Target, a DUF982 domain-containing protein from Rhizobium: MAHQPWNETITIESRQIGTYVTIDSTERAAHYMLQDWPGEESGETIETAKRVVLDAYKGNASIQSARSAFIAAAQEAGILFFETS
Starting binder, a nanobody: DVQLVESGGGLVHPGGSLRLSCAASGRTSSIKPMGWFRQAPGKDREFVAAIKWSDGLLYYADSVQGRFTISRDNDKNSVYLQMNSLKPEDTAVYYCAAILRIRGGGKGVFKTYWGRGTQVTVSS

Backbone model:
Amino acid sequence: MAHQPWNETITIESRQIGTYVTIDSTERAAHYMLQDWPGEESGETIETAKRVVLDAYKGNASIQSARSAFIAAAQEAGILFFETS
Amino acid sequence: DVQLVESGGGLVHPGGSLRLSCAASGRTSSIKPMGWFRQAPGKDREFVAAIKWSDGLLYYADSVQGRFTISRDNDKNSVYLQMNSLKPEDTAVYYCAAILRIRGGGKGVFKTYWGRGTQVTVSS
Repeated sequence: MAHQPWNETITIESRQIGTYVTIDSTERAAHYMLQDWPGEESGETIETAKRVVLDAYKGNASIQSARSAFIAAAQEAGILFFETS
Repeated sequence: DVQLVESGGGLVHPGGSLRLSCAASGRTSSIKPMGWFRQAPGKDREFVAAIKWSDGLLYYADSVQGRFTISRDNDKNSVYLQMNSLKPEDTAVYYCAAILRIRGGGKGVFKTYWGRGTQVTVSS
């Protein structure tokens, strides 16, 4: 399947290397949530975002819904991010 | 709202140095981090460096680690980017960025603000 690019990208804190990483696609968002999430991994908002991002990757939700859910989770966790475009 | 004004860009030879400044004005009490991004022609805007207001933690892109240093003026809402050992691939427009938000999960209060950019050109 082709990547699901995001026209409006997010540059967000990274846990492991003391830098920010750019989330420019649904698959990058999923990878970040599973591998690089610097906050608590429990809670309804993070679990909801994981489901919506997975649903979007499968074509069962919109890219905009995935991005919005990702942002909501980051905000709830207090993770700093820039909206880069 | 906040306004960001960059300065310090210019033309420099490879191996040279430049110091960028960004002054913030307006509603500066709500700033959470400030930092620098850059955009070369035909490329996406990429992260360079940031400093977190609450604890002073510093963040750098791998490509600039060890060469660039971000710092903050405690009495002013300004950040600086000291760029050493400059390379042609550092050529870009450098943008200052700031995030203002209300903590606690409140909706619609998180915003990113951008300066207009300052050109850095590294060429022989």

The site on the target combined a greasy patch, Leu80, Phe81 and Phe82, with strand residues Thr11, Glu13, Gly18, Thr19 and Tyr20. Gln75 lay on a neighboring helix, and Glu83 and Thr84 followed the patch. The binder covered it with all three CDRs and some framework. Binder residues were numbered sequentially along the chain, not by an antibody scheme.

In the starting model, the binder's Ile99, Ala97 and Phe110 in CDR3 covered the greasy patch, and Thr112 bonded through its side chain to the backbone of the target's Glu83. In and beside CDR2, Lys52 formed a salt bridge with the target's Glu13, Tyr59 hydrogen-bonded to the same glutamate, and Tyr60 paired backbone to backbone with Gly18. Structures and binding effects alike were computed, the effects by scoring modelled interfaces; nothing here was measured. Each round was compared with the baseline, the best-scoring design so far.

The first round tested Ala98Leu + Ile99Tyr, side by side in CDR3. Ala98 made only marginal contact with the target's Phe82, while Ile99 lay against Phe81 and Phe82. The pair scored below the baseline, which stayed as it was. The model gave no dependable placement for either new side chain. Both are larger than what they replaced, so crowding against the patch is a plausible cause, though the two effects were not separated.

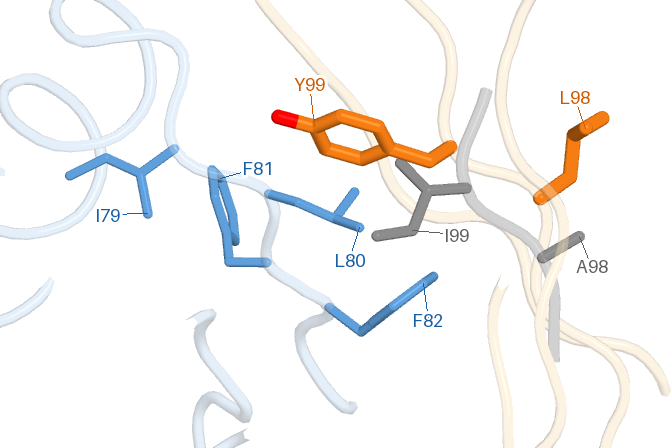
Close-up of Ile99Tyr and Ala98Leu with the target's Ile79, Leu80, Phe81 and Phe82; the old side chain is gray, the new one orange and the target's residues blue. In every panel, a dashed line is a polar contact in that particular model; the text counts only contacts that most of the models share.

Next came Lys52Arg + Lys111Tyr. Lys52, in CDR2, held the salt bridge to the target's Glu13 and touched Leu80; Lys111, in CDR3, had no steady partner on the target. The calculation favored this pair, and it became the baseline. Arg52 kept both of its predecessor's contacts, as its matching positive charge would allow. Tyr111 found no steady contact, but the binder's Leu57 now rested on the target's Ile17. The contacts do not show which edit brought the gain.

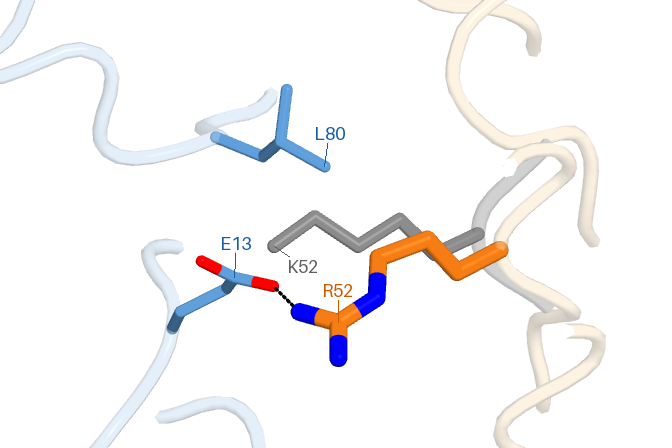
Close-up of Lys52Arg with the target's Glu13 and Leu80.

The following round paired Ile99Lys + Thr112Ala in CDR3. Ile99 now covered the target's Leu80, Phe81 and Phe82, and Thr112 touched Phe82 while its side chain bonded to the backbone of Glu83. The pair was predicted to destabilize the complex by a large margin, so the baseline held. No trustworthy new contacts could be read. Lysine would bring a charge to a greasy patch, and alanine cannot make threonine's side-chain hydrogen bond; either loss could have contributed.

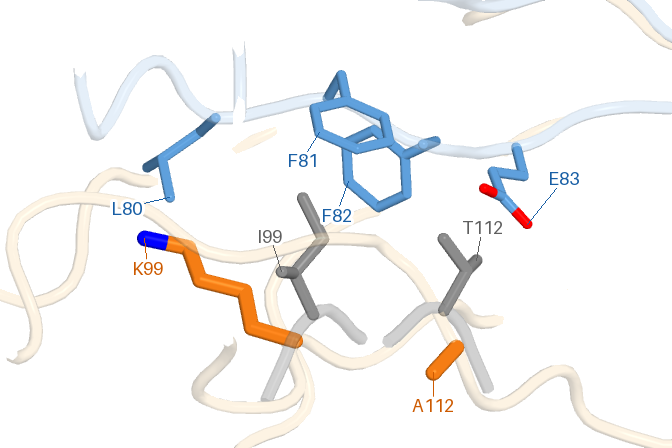
Close-up of Ile99Lys and Thr112Ala, laid onto the earlier design's pose, with the target's Leu80, Phe81, Phe82 and Glu83.

Tyr59His + Thr112Phe joined CDR2 and CDR3. Tyr59 hydrogen-bonded to the target's Glu13 and lay along Gly18, Thr19 and Tyr20; Thr112 had the contacts just described. Predicted affinity was much lower, and the baseline was kept. The interface was not modelled with confidence. Histidine is a smaller ring without tyrosine's hydroxyl, and phenylalanine lacks threonine's, so hydrogen bonds were probably at risk at both places.

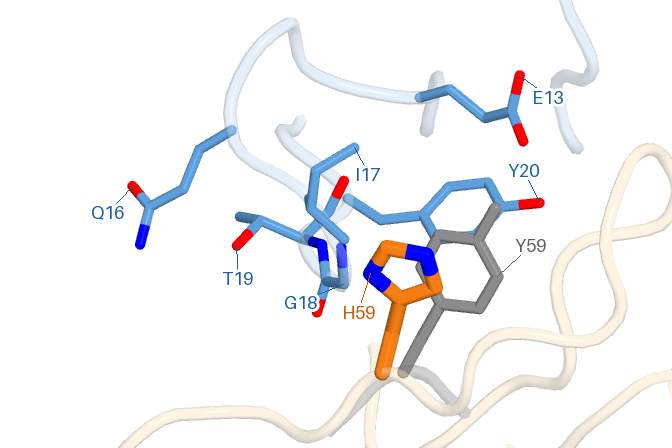
Close-up of Tyr59His, laid onto the earlier design's pose, with the target's Glu13, Gln16, Ile17, Gly18, Thr19 and Tyr20.

In the next round the edits were Leu58Tyr + Ile99Asp. Leu58, in CDR2, grazed the target's Gly18; Ile99 still sat over Leu80, Phe81 and Phe82. The calculation strongly disfavored the combination, leaving the baseline unchanged. Neither new residue had a reliable position. A negative charge facing three greasy residues is the likelier problem, but Leu58Tyr was not tested apart from it.

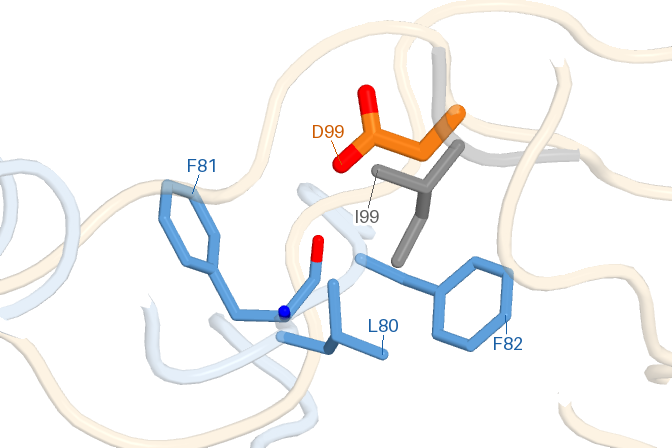
Close-up of Ile99Asp, laid onto the earlier design's pose, with the target's Leu80, Phe81 and Phe82.

Tyr59Arg + Ala98Asp followed. Tyr59 had its hydrogen bond to the target's Glu13 and its contacts along Gly18 to Tyr20, and Ala98 lightly met Phe82. This design scored far below the baseline, which stood. The new contacts remained unresolved. Arginine could in principle have attracted Glu13, so charge alone does not explain the result; the loss of tyrosine's aromatic surface, or aspartate's charge near Phe82, may have mattered more.

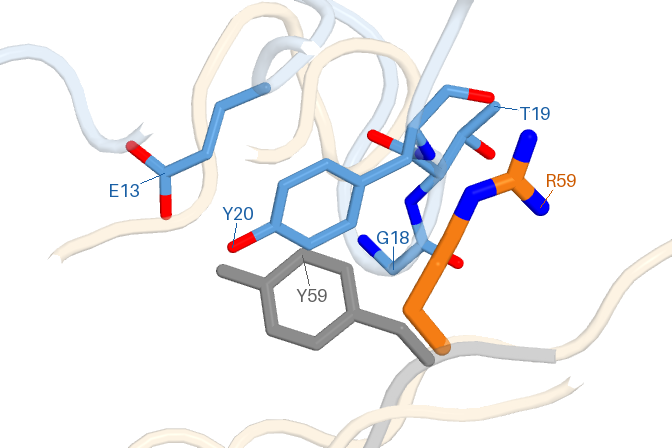
Close-up of Tyr59Arg, laid onto the earlier design's pose, with the target's Glu13, Gly18, Thr19 and Tyr20.

Two CDR3 contacts changed together in Ile99Gly + Phe110Glu. Ile99 covered the target's Leu80, Phe81 and Phe82, while Phe110 lay against Gln75, Gly78 and Leu80 and hydrogen-bonded to Gln75 through its own backbone. The prediction was a heavily destabilized complex, and the baseline did not move. No new contact could be trusted. Glycine removes the greasy side chain and glutamate swaps another for a charge, so the patch probably lost cover twice.

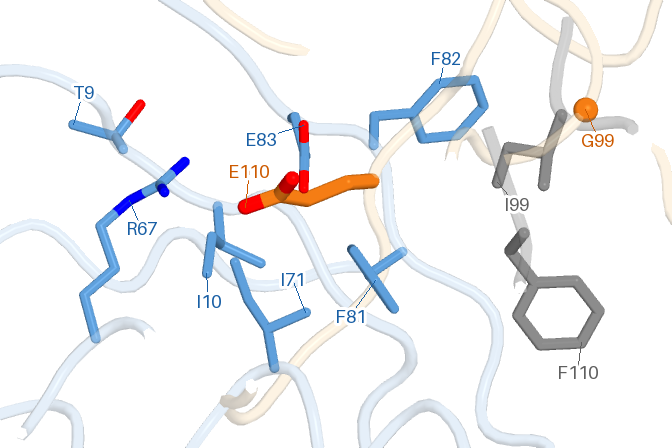
Close-up of Phe110Glu and Ile99Gly, laid onto the earlier design's pose, with the target's Thr9, Ile10, Arg67, Ile71, Phe81, Phe82 and Glu83.

The edits then returned to CDR2 with Leu58Asp + Tyr59Ser. Leu58 had its slight contact with the target's Gly18, and Tyr59 its hydrogen bond to Glu13 and broad contact with the strand. Predicted affinity fell steeply, and the baseline was retained. The model did not settle on a reliable interface. Serine keeps a hydroxyl but is far smaller than tyrosine, which suggests that a hydroxyl without the ring was not enough, although Leu58Asp may have added to the harm.

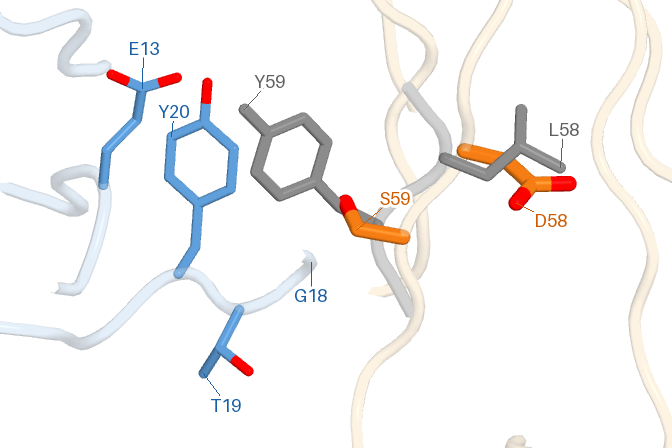
Close-up of Tyr59Ser and Leu58Asp, laid onto the earlier design's pose, with the target's Glu13, Gly18, Thr19 and Tyr20.

Leu57Met + Phe110Tyr came next. Leu57, in CDR2, rested on the target's Ile17; Phe110 touched Gln75, Gly78 and Leu80, with its backbone bonded to Gln75. The pair scored above the baseline and replaced it. Tyr110 kept Gln75 and Leu80 and added Phe81, though its backbone bond was absent from this model. Met57 only skimmed Arg15, and Arg52 now sat near that like-charged residue. The binder's Phe47 shifted from Thr11 to Thr19, and Tyr60 paired through its backbone with Gly18. Tyrosine's aromatic ring suits the patch, but the gain cannot be assigned to it alone.

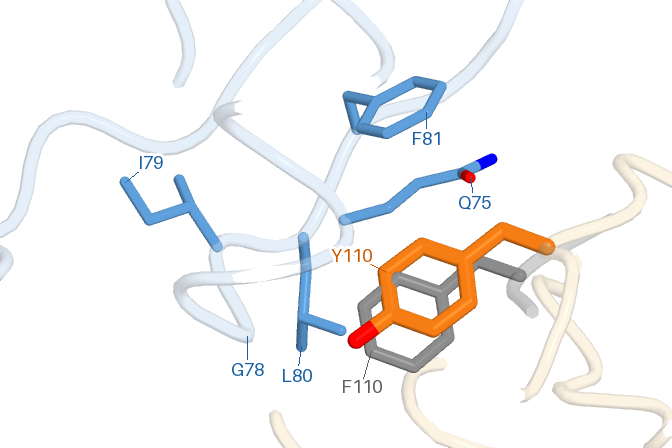
Close-up of Phe110Tyr with the target's Gln75, Gly78, Ile79, Leu80 and Phe81.

Lys32Leu + Tyr59Asn spanned CDR1 and CDR2. Lys32 lay against the target's Leu80, and Tyr59 still joined Glu13 to the Gly18–Tyr20 strand. The complex was predicted to be much less stable, and the baseline stayed. Neither replacement had a dependable pose. Asparagine is polar but small and not aromatic, so it probably could not cover the strand as tyrosine did; the effect of Lys32Leu remains unknown.

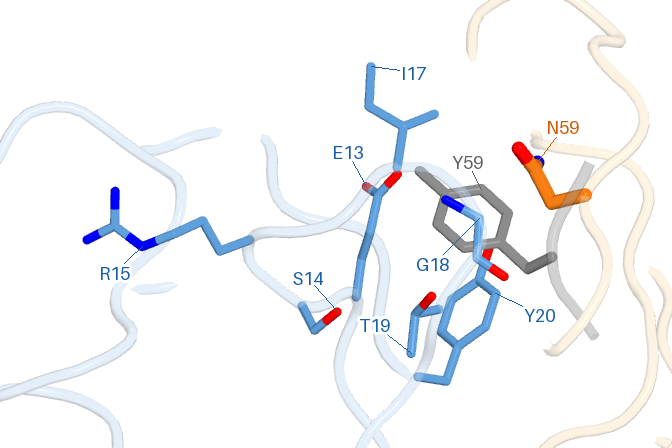
Close-up of Tyr59Asn with the target's Glu13, Ser14, Arg15, Ile17, Gly18, Thr19 and Tyr20.

Another round combined Pro33Gly + Lys107Ala. Pro33, in CDR1, touched the target's Leu80, and Lys107, in CDR3, made slight contact with Glu76. The calculation favored the pair by a large margin, and it became the baseline. Gly33 had only a trace of contact with Leu80, and Ala107 had no steady one. Elsewhere, the binder's Ala50 met Phe82, Tyr110 regained its backbone hydrogen bond to Gln75, and Thr112 also touched Glu83. Smaller side chains may have let the binder settle closer, but which edit did so is not shown.

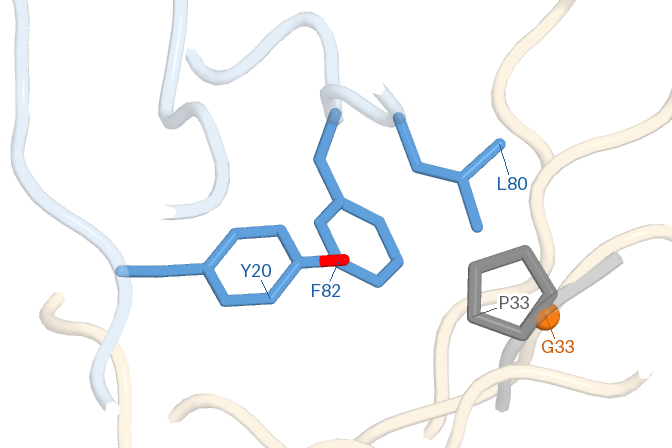
Close-up of Pro33Gly with the target's Tyr20, Leu80 and Phe82.

Tyr110Asp + Thr112Asp placed two acids in CDR3. Tyr110 covered the target's Gln75, Ile79, Leu80 and Phe81, with its backbone bonded to Gln75; Thr112 touched Phe82 and Glu83 and kept its side-chain bond to the Glu83 backbone. The result scored far below the baseline, which remained in place. The new contacts were too uncertain to interpret. Negative charges beside greasy residues and the acidic Glu83 offer a likely reason.

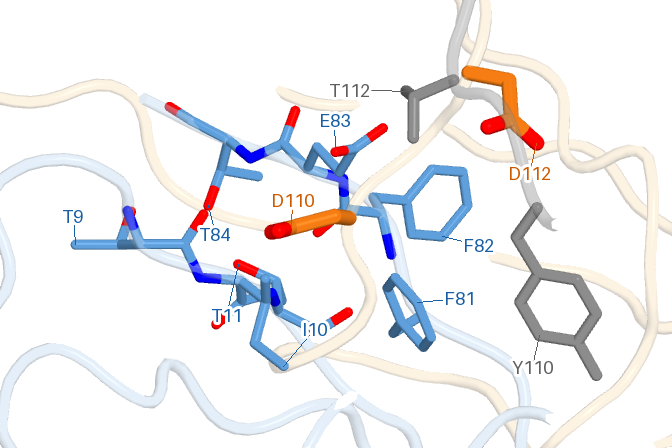
Close-up of Tyr110Asp and Thr112Asp, laid onto the earlier design's pose, with the target's Thr9, Ile10, Thr11, Phe81, Phe82, Glu83 and Thr84.

With Ile99Gly + Tyr110Gly, both residues over the greasy patch were edited. Ile99 covered the target's Leu80, Phe81 and Phe82; Tyr110 covered Gln75, Ile79, Leu80 and Phe81. Predicted affinity was far lower, so the baseline carried on. No firm pose emerged. Glycine offers no side chain to cover the patch, which fits the drop without dividing it between the two positions.

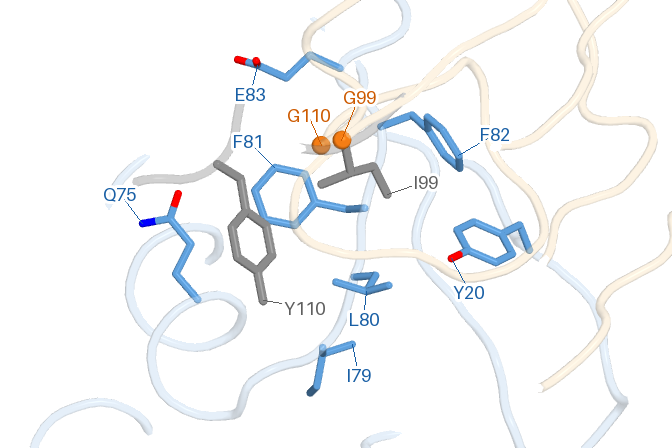
Close-up of Tyr110Gly and Ile99Gly, laid onto the earlier design's pose, with the target's Tyr20, Gln75, Ile79, Leu80, Phe81, Phe82 and Glu83.

Tyr110Ala + Tyr111Asp changed neighbors in CDR3. Tyr110 had the broad contacts and backbone bond just listed, and Tyr111 brushed the target's Glu83. The pair was strongly disfavored by the calculation, and the baseline was unchanged. Here the new contacts could be read: Ala110 reached only Phe81, Asp111 had no steady partner, and the binder's Gly108 made a backbone hydrogen bond to Gln75. That bond did not rescue the score, probably because alanine covers so much less surface than tyrosine.

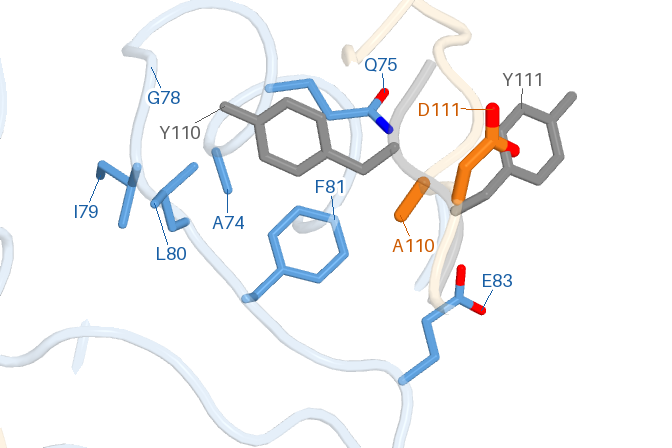
Close-up of Tyr110Ala and Tyr111Asp with the target's Ala74, Gln75, Gly78, Ile79, Leu80, Phe81 and Glu83.

Leu58Gly + Tyr111Glu altered two peripheral contacts, Leu58 with the target's Gly18 and Tyr111 with Glu83. The complex was nonetheless predicted to be greatly destabilized, and the baseline was kept. No confident new contacts were available. Glutamate near Glu83 would set like charges against each other, but such slight starting contacts do not fully explain so large a drop.

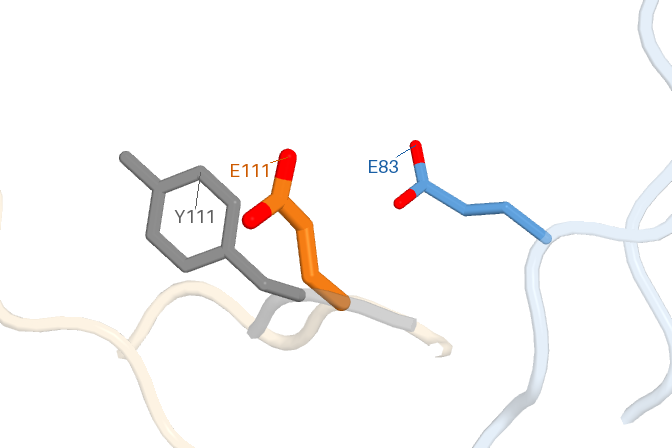
Close-up of Tyr111Glu, laid onto the earlier design's pose, with the target's Glu83.

Tyr110Ser + Thr112Ala was also tried. Tyr110 spanned the target's Gln75, Ile79, Leu80 and Phe81, and Thr112 touched Phe82 and Glu83 while bonding to the latter's backbone. This pair scored far below the baseline, which held. The model offered no reliable replacement contacts. Serine is much smaller than tyrosine, and alanine lacks threonine's hydroxyl, so surface and a hydrogen bond were both likely lost.

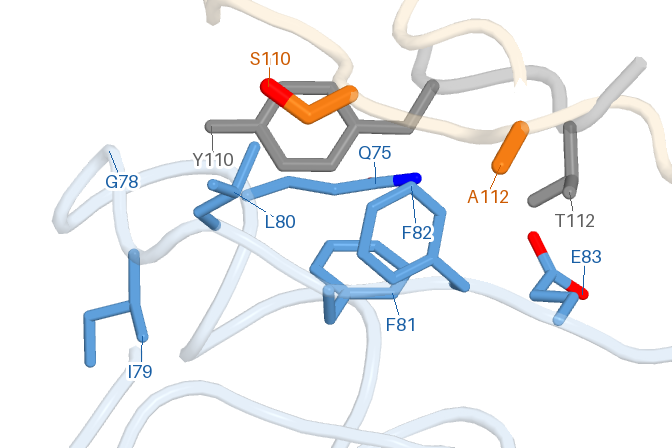
Close-up of Tyr110Ser and Thr112Ala with the target's Gln75, Gly78, Ile79, Leu80, Phe81, Phe82 and Glu83.

The best design overall was therefore the one set by Pro33Gly + Lys107Ala, which also carried Lys52Arg, Lys111Tyr, Leu57Met and Phe110Tyr. Its predicted affinity was far higher than the starting binder's, and its modelled interface was confident.

Best design: DVQLVESGGGLVHPGGSLRLSCAASGRTSSIKGMGWFRQAPGKDREFVAAIRWSDGMLYYADSVQGRFTISRDNDKNSVYLQMNSLKPEDTAVYYCAAILRIRGGGAGVYYTYWGRGTQVTVSS

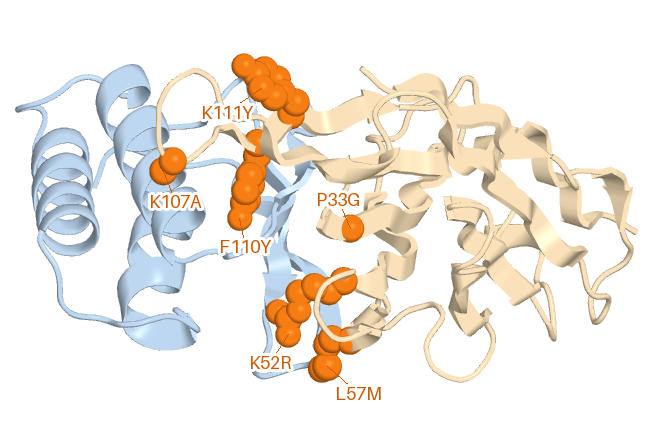
The whole final complex, with the target in pale blue, the binder in pale orange and the side chains that differ from the start as orange spheres.

Taken together, the predictions favored a binder that covered the target's Leu80–Phe82 patch with greasy and aromatic side chains while meeting its polar edges with hydrogen bonds and a positive charge. At binder position 99, isoleucine outscored every pair containing tyrosine, lysine, aspartate or glycine there. At 110, a large aromatic was favored: tyrosine came in with a gain, while pairs with glutamate, aspartate, glycine, alanine or serine all fell sharply.

At 59, tyrosine was the residue to keep. It combined an aromatic ring with a hydrogen bond to the target's Glu13, and histidine, arginine, serine and asparagine each appeared in strongly disfavored pairs. At 112, threonine was favored for its small side chain and its hydrogen bond to the Glu83 backbone; pairs with alanine, phenylalanine or aspartate did badly. At 52, a positive charge suited Glu13, and arginine kept the salt bridge that lysine had made.

Small residues at 33 and 107 came with the largest gain, but only together. The predictions advised against acids in CDR3 near the greasy patch or Glu83, and against trimming the large side chains that cover the patch. Positions 32, 58, 98 and 111 remain less certain, since their edits were always tested beside another. A useful next step would be to test those edits singly.